Designing an antibody against a recombinase domain-containing protein

The target is a recombinase domain-containing protein from Enterobacterales, whose residues appear without a prefix: MYGKLRNSKTAIFDEKVKPVFEELIEYGFGYSALANALNTKGIPTRWGQHWTIDSVRQTLKRLDLKTL

The starting antibody Fv, with its heavy (H:) and light (L:) chains each numbered sequentially, is: VH: EVQLLESGGGLVQPGGSLRLSCAASGISDFKRDTMYWVRQAPGKGLEWIGSITLSWEETTYYADSAKGRFTISRDNSKNTLYLQMNSLRAEDTAVYYCARLKFLRGRRLDLWGQGTLVTVSS VL: DIQMTQSPSSLSASVGDRVTITCQASESINSNVLAWYQQKPGKAPKLLIYRASTLQSGVPSRFSGSGSGTDFTLTISSLQPEDFATYYCQQLGPPFTYSATFGGGTKVEIK

The two are predicted to dock like this:
């Protein structure tokens, strides 16, 4: 079997978080507001960490999303 | 054509229970839709009762008037939203609507069912 | 909890009149969450305006919305016979709240 389980963890996280990012972006959140909203809700990064502007930026790139 | 149709309304005594259904048709991904229950007492305005969404996790939200007595659920295989109402009171008498939230380019309830009447009376 | 106060609660008008309905939020809200609905007797509400000023598809251009912060207005530029109805403003909470608050309604009646 190929290394599907490692890639699947990131893919599973991305599939789950993408709709959340889409809704926040459509509301008008920028990088800082995105990080604050995710942290207040208790949604962790894929590594179980707090969101920062950098991790939001990196995740937006991975999801192929942009803030308005 | 996208439609919502409520059913299950009727006459019930105080303290009784009733389950309302909202059947969705023409929707391609019902589980991802955020759905609202809104009621309107006779001659009165609109009152939000509760919502269900799939954002991070499937989560339900309730107005204070509904907490502890009403439960929202859905069956995605049947494209059907439910409102379980327990410990009903006279002030729960209303037409009950289901509605769909659209958030793309502004938040709004863009689709409504026709409503189903619940009457709570001795 | 944000409250929405509509005024007037009712008004009488003639066909062709300009009608203005106001809605005041108890605290400042994002215009992105403000919508207006029309409801005729025995019918479900119908979306007219969202994002405070954006006209829903299929709604006549005589309807318009304006405002920001706490004060919002629905205007009907030339009232038509089919516009006699009750109008509601509504705010929808930001992401992760999914609540809704409606104004008390404004009934527009034939003079």
């Amino acid at each position: 079997m190929y290394g599907k389980l490692r890639n699947s963890k990131t893919a599973i996280f991305d599939e789950k978080v993408k709709p959340v990012f889409e809704e926040l972006i459509e509301y008008g959140f920028g990088y800082s507001a995105l990080a604050n909203a995710l942290n207040t809700k208790g949604i962790p990064t894929r590594w179980g960490q707090h969101w920062t502007i950098d991790s939001v930026r990196q995740t937006l790139k991975r999801l192929d999303l942009k803030t308005l | 054509e996208v439609q919502l149709l409520e059913s299950g309304g009727g006459l019930v005594q105080p303290g009784g229970s009733l389950r309302l259904s909202c059947a969705a048709s023409g929707i391609s991904d019902f589980k991802r839709d955020t759905m609202y229950w809104v009621r309107q007492a006779p001659g009165k305005g609109l009152e939000w009762i509760g919502s269900i969404t799939l954002s991070w996790e499937e989560t339900t939200y309730y107005a204070d008037s509904a907490k502890g007595r009403f439960t929202i659920s859905r069956d995605n295989s049947k494209n059907t939203l439910y409102l379980q109402m327990n410990s009903l009171r006279a002030e729960d008498t209303a037409v009950y609507y289901c509605a769909r939230l659209k958030f793309l380019r502004g938040r709004r309830l863009d689709l409504w069912g026709q409503g189903t009447l619940v009457t709570v009376s001795s | 909890d944000i409250q929405m106060t509509q005024s007037p609660s009712s008004l009488s008008a003639s066909v062709g009149d300009r009608v203005t309905i106001t809605c005041q939020a108890s605290e400042s809200i994002n215009s992105n969450v403000l919508a207006w609905y029309q409801q005729k007797p025995g019918k479900a509400p119908k979306l007219l305006i969202y994002r405070a000023s954006t006209l829903q598809s299929g709604v006549p251009s005589r309807f318009s919305g304006s405002g920001s912060g706490t004060d919002f207005t629905l205007t009907i530029s030339s009232l038509q016979p089919e516009d006699f109805a009750t109008y509601y403003c509504q705010q929808l909470g930001p992401p992760f709240t999914y609540s809704a608050t409606f104004g008390g309604g404004t009934k527009v009646e034939i003079k």

All structures and effects on binding described here are computed predictions, not measurements.

Is there any binding penalty from H:Phe103Asn with L:Phe96Leu? Result: Yes, a penalty is predicted. In CDR-H3, the ring of H:Phe103 lies against Glu22, Glu23 and Glu26, while the smaller asparagine only grazes Glu26. In CDR-L3, leucine keeps phenylalanine's contacts with Val20, Leu24 and Lys41 and adds backbone hydrogen bonds, but loses Ala37. Reduced packing may explain the cost. The starting design remains the parent sequence, the best so far.

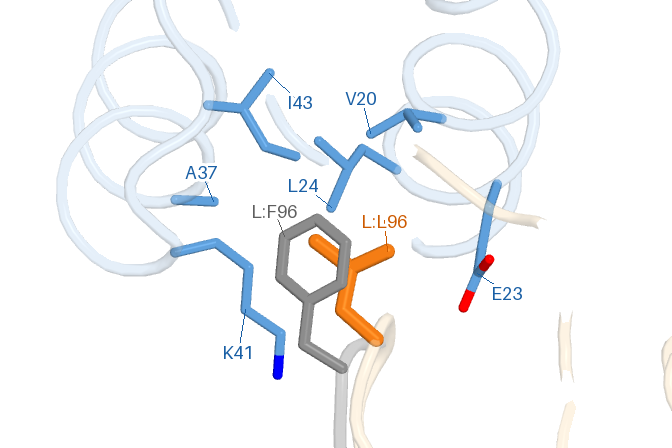
L:Phe96Leu near Val20, Leu24, Ala37 and Lys41, with the old side chain gray, the new one orange and target residues blue. Dashes in these pictures mark polar contacts in a single prediction; the text counts only contacts that most of the models share.

Do L:Asn32Gln and L:Phe96Ile weaken binding? Result: No, they are predicted to strengthen it. In CDR-L1, glutamine preserves asparagine's hydrogen bond to the Glu26 backbone. Isoleucine leaves Val20, Leu24 and Lys41, keeps Ala37 and reaches Phe29, while neighboring L:Pro95 gains a backbone hydrogen bond to Lys41. A compact, branched side chain may seat this loop better, though the two effects cannot be separated. This mutant becomes the parent sequence.

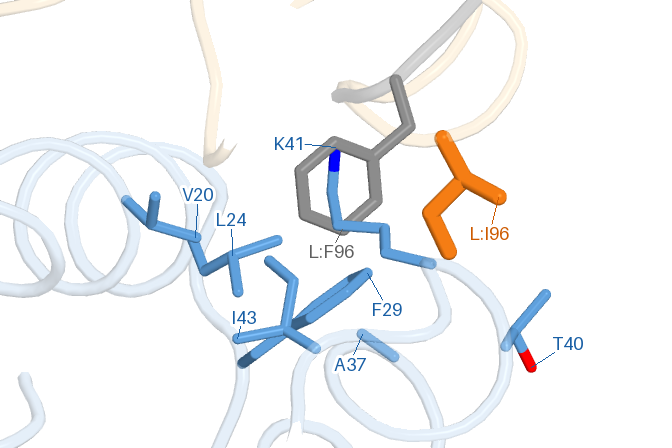
L:Phe96Ile among Val20, Leu24, Phe29, Ala37 and Lys41.

Does H:Arg107Asn with L:Pro95Ala improve binding, or is it a liability? Result: It's a large predicted liability. The model cannot place this mutant reliably. In the parent sequence, H:Arg107 of CDR-H3 forms a salt bridge with Glu23, and L:Pro95 nestles against Glu23, Leu24 and Tyr27. Asparagine lacks the charge and alanine lacks the loop-stiffening ring, so either could be responsible.

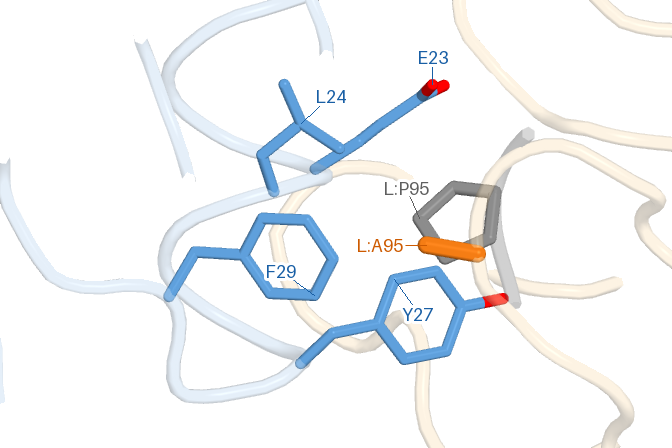
L:Pro95Ala beside Glu23, Leu24 and Tyr27.

Is there any binding penalty from H:Ser55Arg with H:Leu101Ala? Result: None is predicted, and no bonus either. In CDR-H2, serine only skims the target, whereas arginine contacts Pro19 and forms a salt bridge with Glu23. Alanine gives up leucine's faint touch on Glu23 from CDR-H3, and H:Phe103 shifts toward Pro19. An exposed salt bridge may gain little over contact with water. The parent sequence stays.

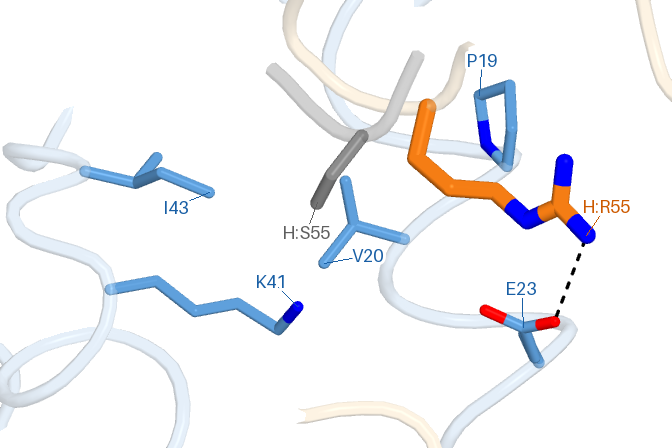
H:Ser55Arg near Pro19 and Glu23.

Do H:Ser55Thr and L:Gln32Asn weaken binding? Result: No, predicted binding looks unaffected. Threonine, like serine, merely brushes the surface around Lys16 and Val20, and asparagine makes the same hydrogen bond to the Glu26 backbone as glutamine. Either amide seems adequate, hinting that the earlier gain owed more to L:Ile96. Neither substitution is kept.

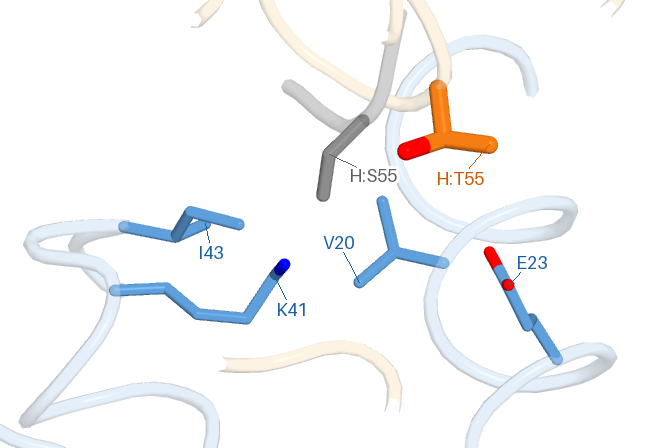
H:Ser55Thr near Val20, Glu23 and Lys41.

Does L:Pro94Ile with L:Ile96Leu improve binding, or is it a liability? Result: It's a liability in the model. Isoleucine at L:94 rests on Tyr27, as proline does. Leucine at L:96 trades Phe29 and Ala37 for Val20, Leu24 and Lys41, and takes over the backbone hydrogen bond to Lys41 from L:Pro95. Side-chain shape may matter as much as hydrophobicity here, although losing a proline could also loosen the loop.

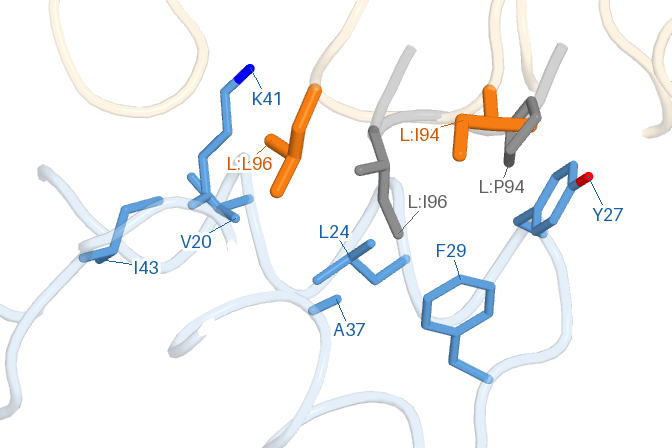
L:Pro94Ile and L:Ile96Leu with Val20, Leu24, Tyr27, Phe29 and Ala37.

Is there any binding penalty from L:Gln32His with L:Pro95His? Result: Yes, a heavy one is predicted. No dependable complex emerges, so the new contacts are unknown. Histidine may fail to reproduce glutamine's hydrogen bond to Glu26, or its polar ring may fit poorly where proline meets Leu24 and Tyr27.

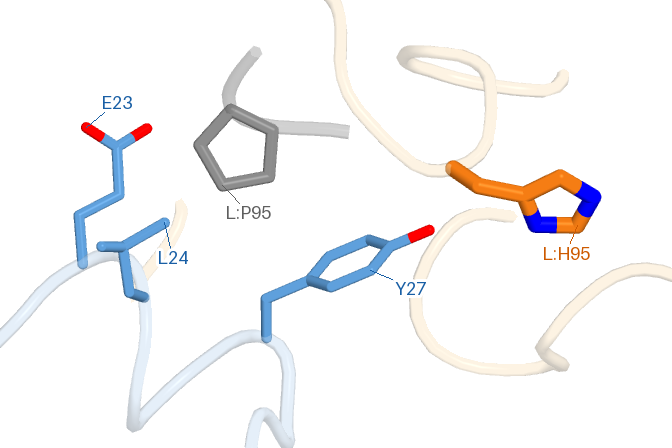
L:Pro95His, overlaid on the earlier design's pose, near Glu23, Leu24 and Tyr27.

Do H:Ser55Leu and H:Phe103Tyr weaken binding? Result: No, computed binding is about the same. Leucine reaches Glu23, beyond serine's light contacts. Tyrosine leaves Glu23 and Glu26 to lie on Pro19, and hydrogen-bonds to Glu22. These look like even exchanges, suggesting some freedom at both positions. The parent sequence is retained.

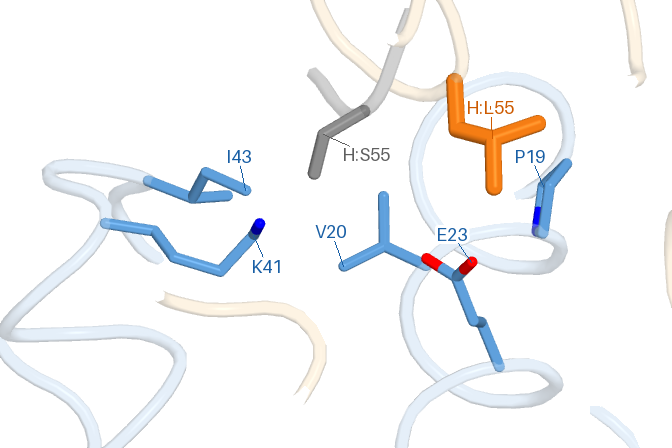
H:Ser55Leu near Pro19, Val20 and Glu23.

Does L:Asn30Arg with L:Pro95Leu improve binding, or is it a liability? Result: It's predicted to be a serious liability. In CDR-L1, asparagine hardly reaches Tyr27, while arginine contacts Tyr27 and Phe29 and hydrogen-bonds to the Gly28 backbone. Leucine keeps proline's packing partners but loses the backbone hydrogen bond to Lys41. Both flanking residues, L:Pro94 and L:Ile96, also lose their packing, suggesting that proline holds the loop in shape.

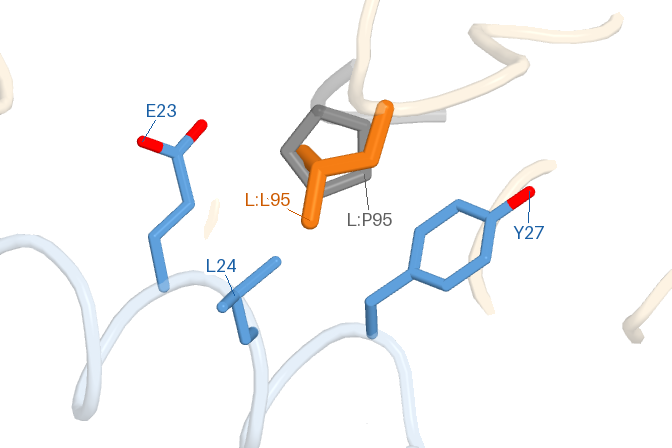
L:Pro95Leu beside Glu23, Leu24 and Tyr27.

Is there any binding penalty from H:Trp56Tyr with H:Leu101Glu? Result: None; the prediction is a bonus. In CDR-H2, tyrosine covers Phe13, Lys16, Val17 and Ile43 just as tryptophan does, so the smaller ring seems sufficient for this largely hydrophobic patch. Glutamate puts a negative charge near Glu23, which is normally unfavorable, and H:Arg107 loses its salt bridge. Meanwhile, H:Phe103 moves onto Pro19, and H:Leu104 settles against Glu22 and Glu23. These contacts do not clearly explain the gain. This mutant becomes the parent sequence.

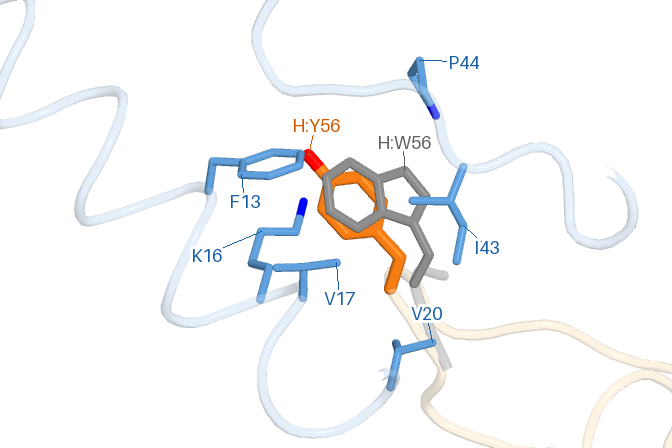
H:Trp56Tyr among Phe13, Lys16, Val17 and Ile43.

Do L:Pro94Glu and L:Tyr98Leu weaken binding? Result: Yes, greatly, according to the model. Glutamate only grazes Tyr27, where proline sits firmly. In the same loop, L:Tyr98 lies against Glu23 and hydrogen-bonds to it, while leucine, with no hydroxyl, makes no lasting contact. H:Tyr56 also slips off Phe13 and Val17, so the disturbance seems to spread across the interface.

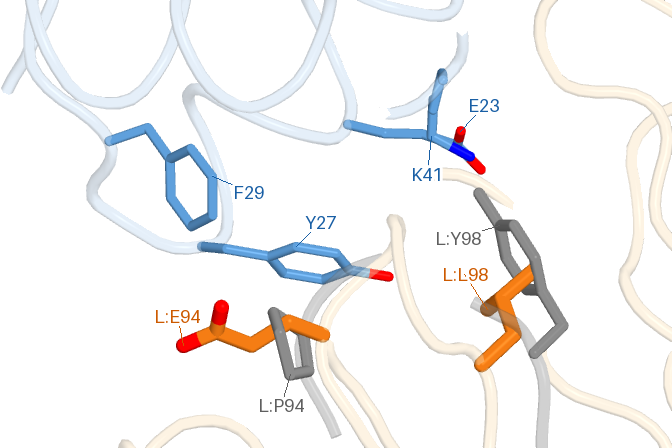
L:Pro94Glu and L:Tyr98Leu near Glu23, Tyr27 and Phe29.

Does H:Tyr56Gln with H:Phe103Ser improve binding, or is it a liability? Result: It's a major predicted liability. The mutant has no trustworthy modelled position on the target. Polar side chains replace the ring covering Phe13, Val17 and Ile43 and the ring on Pro19, probably leaving too little nonpolar surface to anchor the heavy chain.

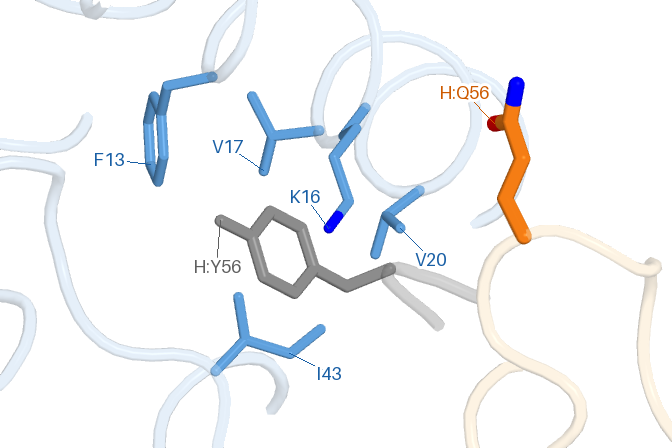
H:Tyr56Gln, overlaid on the earlier design's pose, near Phe13, Lys16, Val17 and Ile43.

Is there any binding penalty from L:Pro95Asp with L:Ile96Ser? Result: Yes, a steep one is expected. Again, the model finds no convincing complex. Aspartate would bring a negative charge to proline's place beside Glu23 and Leu24, and serine is probably too small and polar to replace isoleucine against Phe29, Ala37 and Thr40.

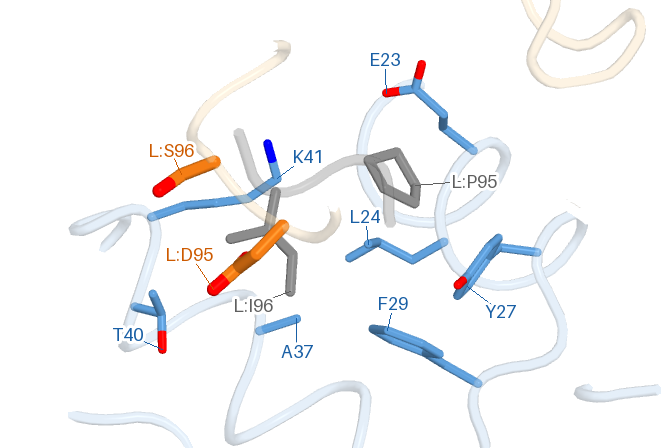
L:Pro95Asp and L:Ile96Ser, overlaid on the earlier design's pose, near Glu23, Leu24, Phe29, Ala37 and Thr40.

Do L:Arg51Lys and L:Pro95Arg weaken binding? Result: Yes, predicted binding falls sharply. In CDR-L2, lysine loses only a marginal contact with Glu26. Arginine at L:95 gains a salt bridge with Glu23 but gives up Leu24, Tyr27 and the backbone hydrogen bond to Lys41. A complementary charge apparently cannot replace proline's fit.

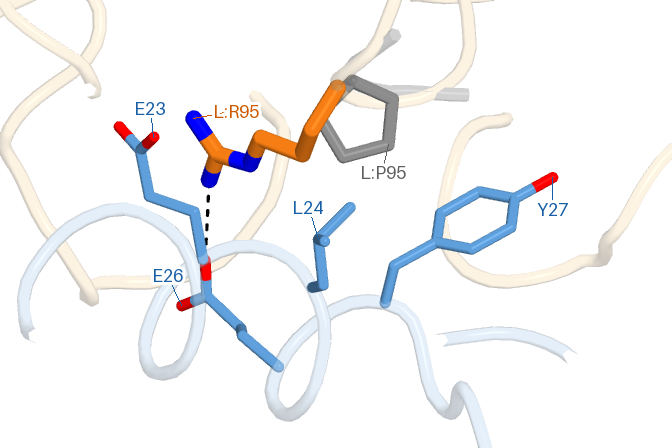
L:Pro95Arg with Glu23, Leu24 and Tyr27.

Does L:Asn30Ser with L:Ile96Phe improve binding, or is it a liability? Result: It's a predicted liability. Serine maintains asparagine's contact with Tyr27. Phenylalanine returns to Val20, Leu24 and Lys41, keeping Ala37 but abandoning Phe29 and Thr40. The leucine mutants use much the same site, which supports the inference that isoleucine's placement toward Phe29 is preferable.

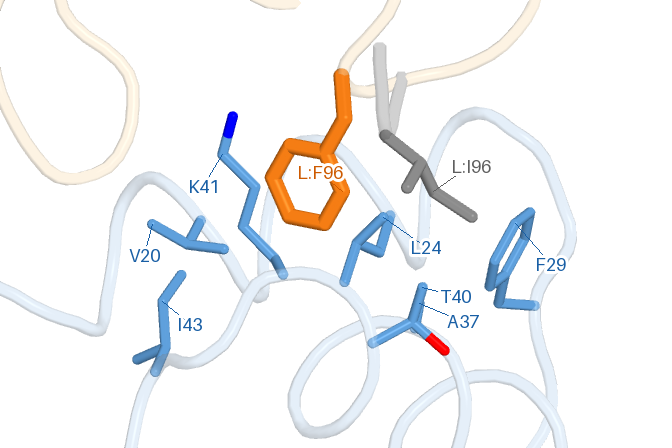
L:Ile96Phe among Val20, Leu24, Phe29, Ala37, Thr40 and Lys41.

Is there any binding penalty from H:Ser55Val with H:Tyr56Ile? Result: Yes, the computed penalty is large. Valine cannot make the hydrogen bond that serine now forms with Lys41. Isoleucine retains Lys16, Val17 and Ile43 but misses Phe13, and several light-chain contacts also disappear. Since H:55 tolerates varied side chains in earlier mutants, the missing aromatic ring is the likelier cause.

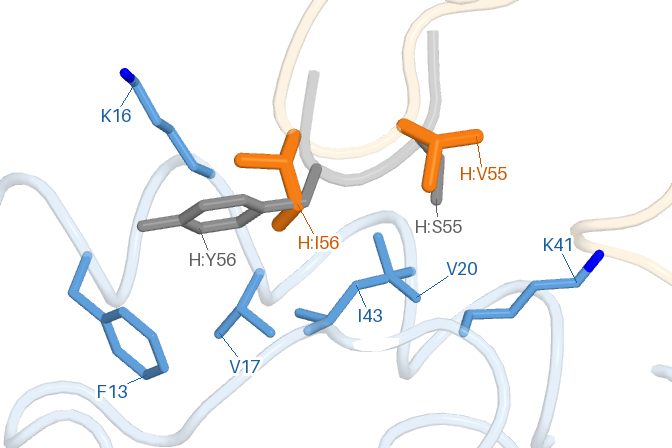
H:Ser55Val and H:Tyr56Ile near Phe13, Lys16, Val17, Lys41 and Ile43.

The best design carries H:Trp56Tyr, H:Leu101Glu, L:Asn32Gln and L:Phe96Ile. It has a confidently modelled interface and is predicted to bind far better than the starting antibody: VH: EVQLLESGGGLVQPGGSLRLSCAASGISDFKRDTMYWVRQAPGKGLEWIGSITLSYEETTYYADSAKGRFTISRDNSKNTLYLQMNSLRAEDTAVYYCAREKFLRGRRLDLWGQGTLVTVSS VL: DIQMTQSPSSLSASVGDRVTITCQASESINSQVLAWYQQKPGKAPKLLIYRASTLQSGVPSRFSGSGSGTDFTLTISSLQPEDFATYYCQQLGPPITYSATFGGGTKVEIK

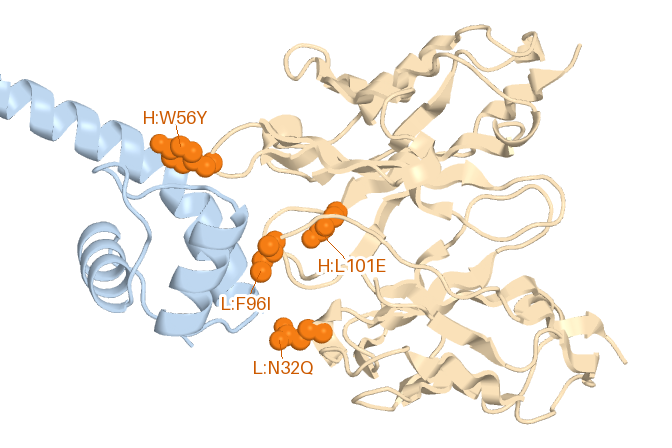
The final complex, with the target pale blue, the binder pale orange and side chains that differ from the start as orange spheres.

What does this target want from a binder? With substitutions tested only in pairs, individual preferences are inferences. The predictions favor an aromatic ring, tyrosine or tryptophan, at H:56 over Phe13, Lys16, Val17 and Ile43, and another at H:103 near Pro19. In CDR-L3, they favor L:Pro94 on Tyr27, L:Pro95 against Leu24 and Tyr27 with its backbone bonded to Lys41, isoleucine at L:96 toward Phe29 and Ala37, and L:Tyr98 hydrogen-bonded to Glu23. An amide suits L:32, next to the backbone of Glu26 and Tyr27, while H:55 and H:101 appear more permissive.

The predictions argue against replacing L:Pro95, exchanging the aromatic rings for polar or aliphatic side chains, and putting leucine, phenylalanine or serine at L:96. They also give little reason to chase salt bridges with Glu23, favoring a well-shaped loop and close nonpolar packing instead.